Mutating a nanobody against Cse2/CasB

The target is the type I-E CRISPR-associated protein Cse2/CasB from Corynebacterium: MTDSSRPLWESRLGYILAQRDKAHTNPAPWRKTRAALRKGNSPHTEHWAYPEVLPYADPTFSDEQKTILIRLFALVAEFDGITQYRATEPSRHRSFGQWAFHVSSALAKAKNESFTPNPDELDAVGQRLQFLHSLDGEEALANVSRIMQLASGLPGPVPAIDFYELFRTFLYWGKGFTPASQQVRRRILRDYFSAFSTPKTESTND

The starting nanobody, numbered sequentially like the target, is: DVQLQESGGGLVQAGGSLRLSCAASGSISRFEAMGWWRQAPGKEREFVARIVNGKTTELADSVKGRFTISIDSAENTLALQMNRLKPEDTAVYYCFAARPRLYWGQGTQVTVSS

Every structure and every effect on binding described here comes from computation rather than experiment.

Do Glu32→Trp, Arg101→His and Leu102→Asn together leave the nanobody's predicted affinity intact? No, it drops. In the parent, Glu32 of CDR1 touches target Leu8 and hydrogen-bonds to Ser11, while Arg101 and Leu102 of CDR3 rest on target Tyr15 and Pro55. The mutant cannot be placed reliably, and no single mutation can be blamed.

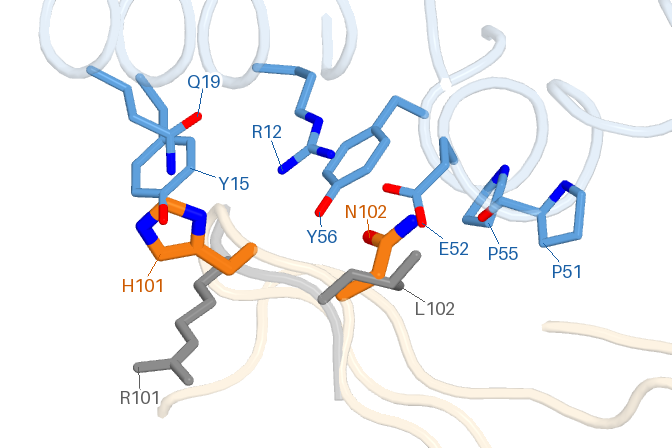
Leu102→Asn and Arg101→His are overlaid on the parent's pose near target Tyr15, Pro55 and Tyr56, with old side chains gray, new ones orange and target residues blue. Only one of the repeated predictions is pictured each time, with dashes for its possible hydrogen bonds; the discussion ignores those that don't recur across predictions.

Is the Phe96→Val mutant predicted to be the better binder? No, it is predicted to be worse. The parent's Phe96, in CDR3, lies against target Pro55. Aromatic rings pair well with proline, and valine, though hydrophobic, is probably too short to replace that contact.

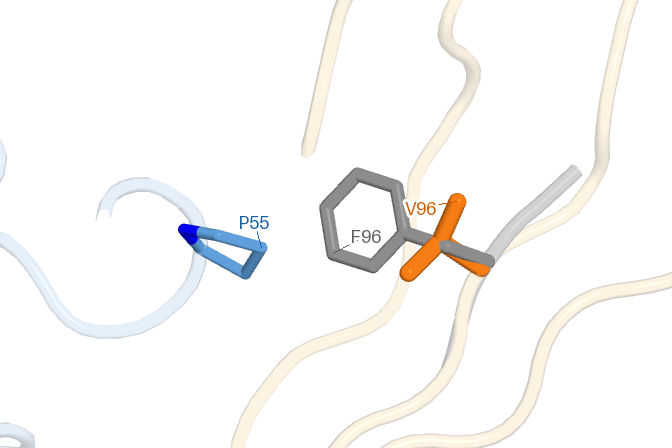
Phe96→Val is shown beside target Pro55.

What is the binding outcome of Glu32→Gln? Predicted binding improves. Gln32 keeps the hydrogen bond to target Ser11 but leaves Leu8, while the nanobody's framework Trp37 gains contact with target Pro51. A neutral amide may suit this site because it can bond to serine without the cost of partly burying a charge. This mutant becomes the parent.

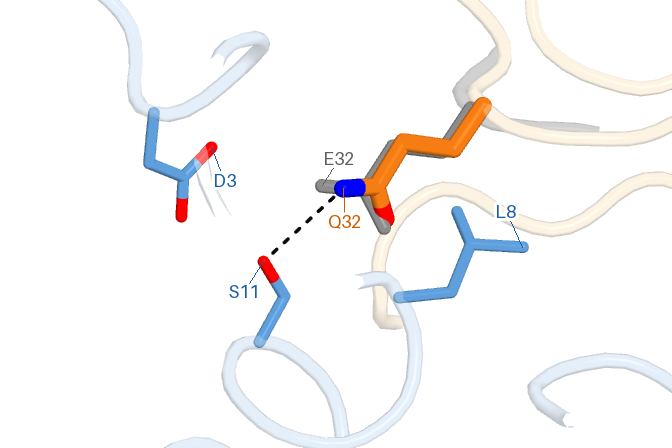
Glu32→Gln is shown with target Asp3, Leu8 and Ser11.

Would the Glu58→Asp mutant outcompete the parent for the target? Plausibly not; the predictions look evenly matched. Glu58 in CDR2 forms a salt bridge with target Lys66, whereas the shorter aspartate only grazes target Pro59. The bridge therefore seems to contribute little. The parent keeps Glu58.

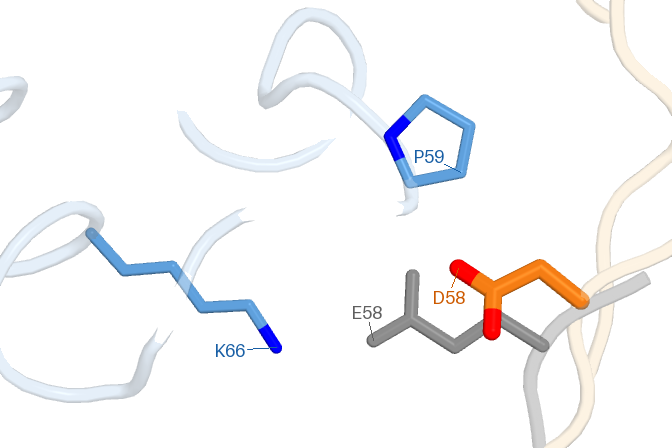
Glu58→Asp is shown with target Pro59 and Lys66.

Does Arg50→Asp leave affinity intact? No, predicted affinity falls sharply. Arg50 in CDR2 hydrogen-bonds to the backbone of target Pro55 and Ala57, where a helix gives way to a loop. The mutant has no dependable pose, but a short, negative aspartate presumably can neither reach those carbonyl oxygens nor donate to them.

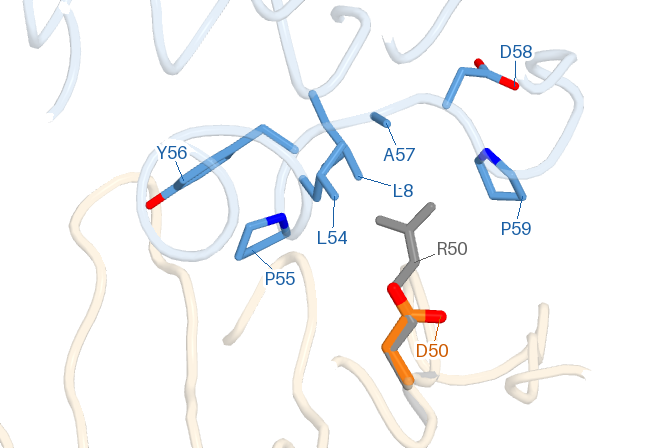
Arg50→Asp is overlaid on the parent's pose near target Pro55, Ala57 and Asp58.

Is a mutant combining Gln32→Lys, Arg50→Val and Glu58→Tyr predicted to bind better? No, it is predicted to be far worse. It replaces the partners of target Ser11, the Pro55 and Ala57 backbone, and Lys66 all at once, and its own contacts are uncertain. Losing Arg50 could be enough, since valine's side chain cannot hydrogen-bond, but the effects are not separated.

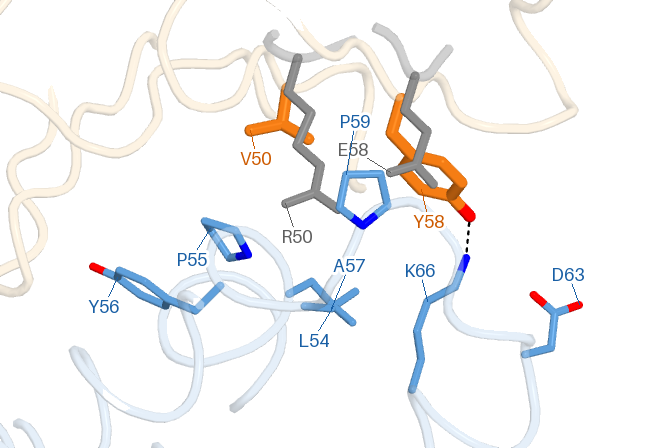
Arg50→Val and Glu58→Tyr are shown with target Pro55, Ala57 and Lys66.

How does binding fare with Arg50→Glu? It is severely impaired in the prediction, and no clear pose emerges. Glutamate reaches farther than aspartate, yet still offers no donor to the target carbonyls that Arg50 engages. Extra length apparently cannot rescue an acid here.

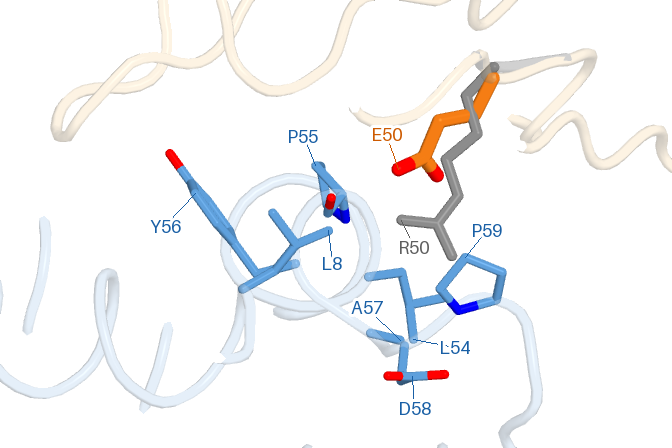
Arg50→Glu is overlaid on the parent's pose near target Pro55, Ala57 and Asp58.

Would the Ala98→Gly mutant outcompete the parent? No, it is expected to lose by a wide margin. Ala98 in CDR3 sets its methyl group against target Tyr56. Glycine removes that group and may also loosen the loop, though there is no trustworthy mutant structure to show which matters.

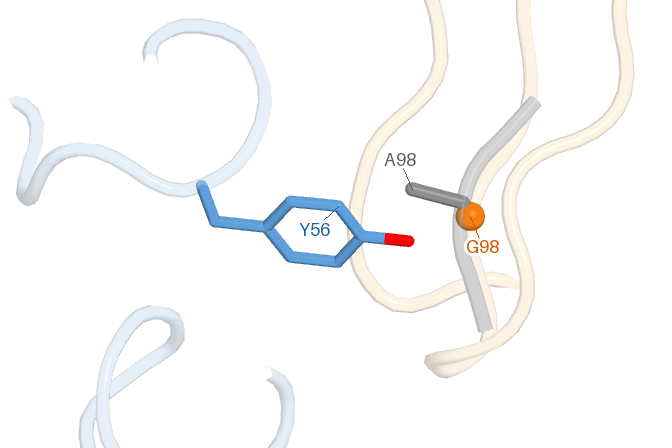
Ala98→Gly is shown beside target Tyr56.

Does affinity survive Leu102→His? No, computed affinity drops steeply. The parent's Leu102 nestles against target Pro55 and Tyr56, and its backbone hydrogen-bonds to Tyr56. Where histidine would sit is unresolved, but its polar ring is probably a poor match for this hydrophobic patch.

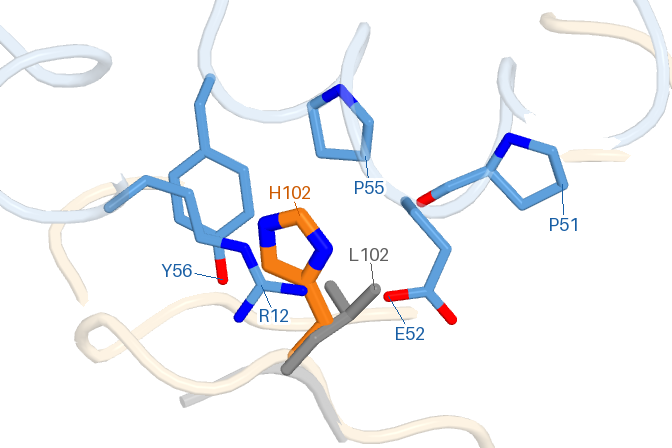
Leu102→His is overlaid on the parent's pose near target Glu52, Pro55 and Tyr56.

Is a mutant with Lys55→Arg, Arg99→Gly and Pro100→Gly predicted to be the better binder? Yes, it is predicted to be far better. Nanobody position 55, in CDR2, makes no lasting target contact with either residue. In CDR3, Arg99 only brushes target Tyr56, whereas Gly99 hydrogen-bonds to it through the backbone. Gly100 gives up proline's packing against target Ser11 and Tyr15 but keeps its backbone bonds to Arg12 and Tyr56.

Elsewhere, nanobody Gln32 gains a hydrogen bond to the backbone of target Arg6, and nanobody Ala33 meets target Leu8. The glycines may let CDR3 settle closer, although no mutation can be credited alone. All three pass into the new parent.

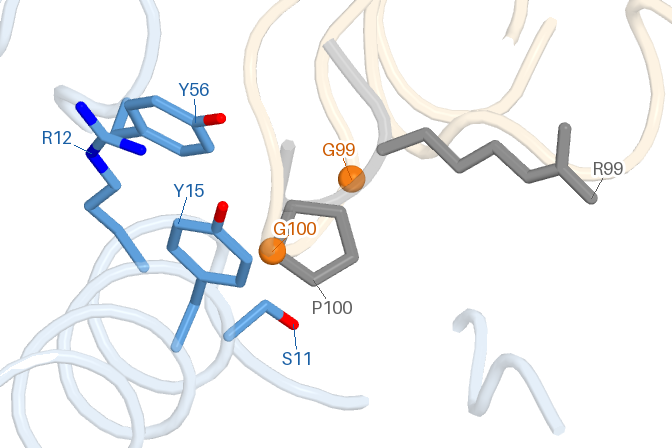
Arg99→Gly and Pro100→Gly are shown with target Ser11, Arg12, Tyr15 and Tyr56.

What happens to binding with Val52→Trp, Phe96→Lys and Ala98→Leu? Predicted binding is greatly impaired. In the parent, Val52 of CDR2 touches target Leu8 and Pro59, while Phe96 and Ala98 cover target Pro55 and Tyr56. Tryptophan and leucine may crowd these sites, and lysine brings charge to a nonpolar contact, but without a reliable pose or separate mutants the cause stays open.

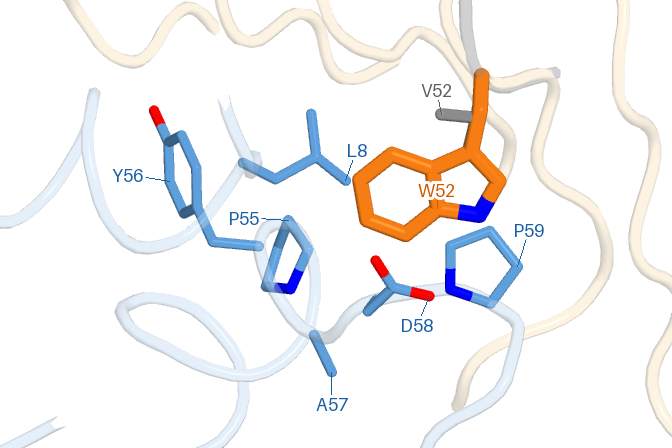
Val52→Trp is overlaid on the parent's pose near target Leu8 and Pro59.

Would the Gly100→His mutant outcompete the parent? No, the prediction suggests it would lose. Gly100's backbone hydrogen bonds to target Arg12 and Tyr56 disappear, and histidine merely skims those residues and Tyr15. Its bulk probably pushes the loop out of position.

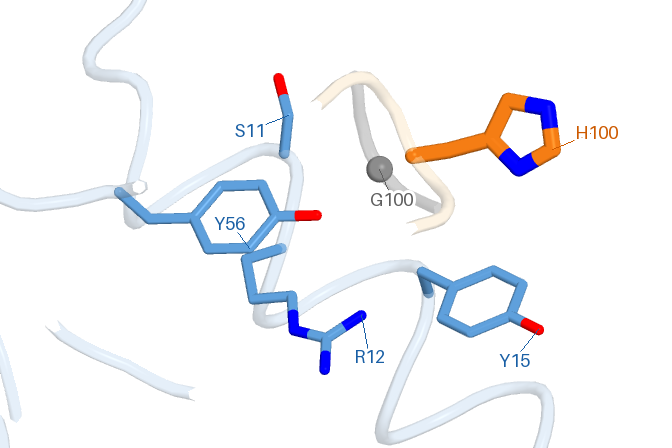
Gly100→His is shown with target Arg12, Tyr15 and Tyr56.

Does Arg50→Gln preserve affinity? No, modelled affinity falls a long way, leaving no credible pose. Glutamine is neutral and can donate hydrogen bonds, so negative charge alone seems not to explain the earlier losses here. Bonding to the backbone of target Pro55 and Ala57 likely needs arginine's reach, positive charge or multiple donors.

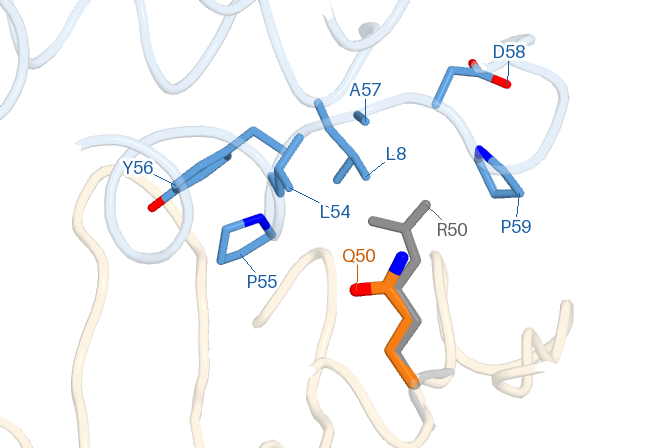
Arg50→Gln is overlaid on the parent's pose near target Pro55 and Ala57.

Is the Gly100→Ala mutant predicted to bind better? No, it is predicted to be worse. Alanine keeps the backbone bond to target Arg12 and adds contact with Tyr15, but loses the bond to Tyr56, and nanobody Ala33 parts from target Leu8. Even a methyl group appears to disturb the loop shape that glycine allows.

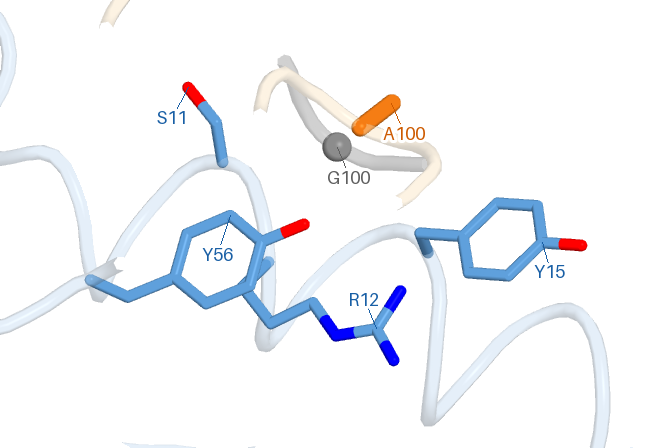
Gly100→Ala is shown with target Arg12, Tyr15 and Tyr56.

How does Arg101→Pro affect binding? Predicted binding improves. Like arginine, proline at this CDR3 position lies against target Tyr15 and bonds through its backbone to Tyr56. Nanobody Ala33 loses contact with target Leu8, and nanobody Leu102 loses its backbone bond to target Tyr56, so the contacts do not explain the gain. Proline may stiffen the loop in its bound shape. The mutation is kept.

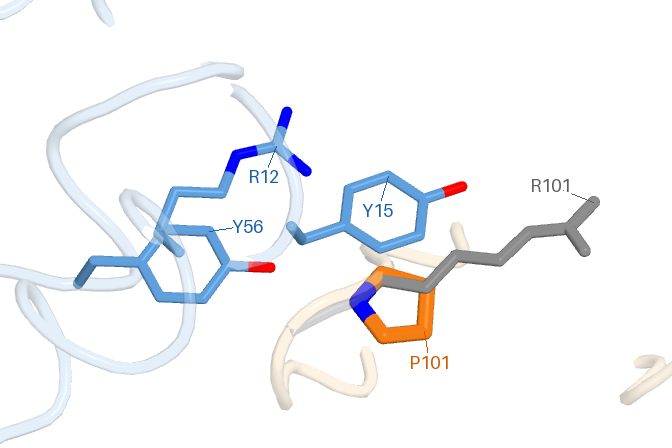
Arg101→Pro is shown with target Arg12, Tyr15 and Tyr56.

The best design, predicted to bind far better than the start, carries Glu32→Gln, Lys55→Arg, Arg99→Gly, Pro100→Gly and Arg101→Pro: DVQLQESGGGLVQAGGSLRLSCAASGSISRFQAMGWWRQAPGKEREFVARIVNGRTTELADSVKGRFTISIDSAENTLALQMNRLKPEDTAVYYCFAAGGPLYWGQGTQVTVSS

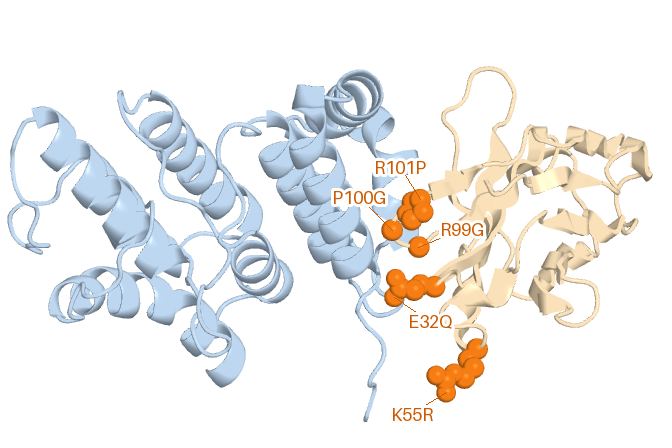
The final complex is shown with the target pale blue, the nanobody pale orange and the mutated side chains as orange spheres.

The predictions favor a binder that covers target Pro55 and Tyr56 with well-fitted nonpolar side chains: aromatic Phe96, small Ala98 and aliphatic Leu102. They strongly favor Arg50 as a donor to the target backbone, and prefer Gln32 to glutamate opposite target Ser11. In CDR3 they favor Gly99, Gly100 and Pro101, a stretch whose backbone bonds to target Arg12 and Tyr56 while its proline rests on Tyr15. The nanobody's Trp37, Glu44, Val52 and Trp104 complete the interface but are not tested individually, and its Glu58 salt bridge appears dispensable. The predictions argue against replacing nanobody Arg50, shrinking Phe96 or Ala98, making position 102 polar, or adding a side chain at position 100.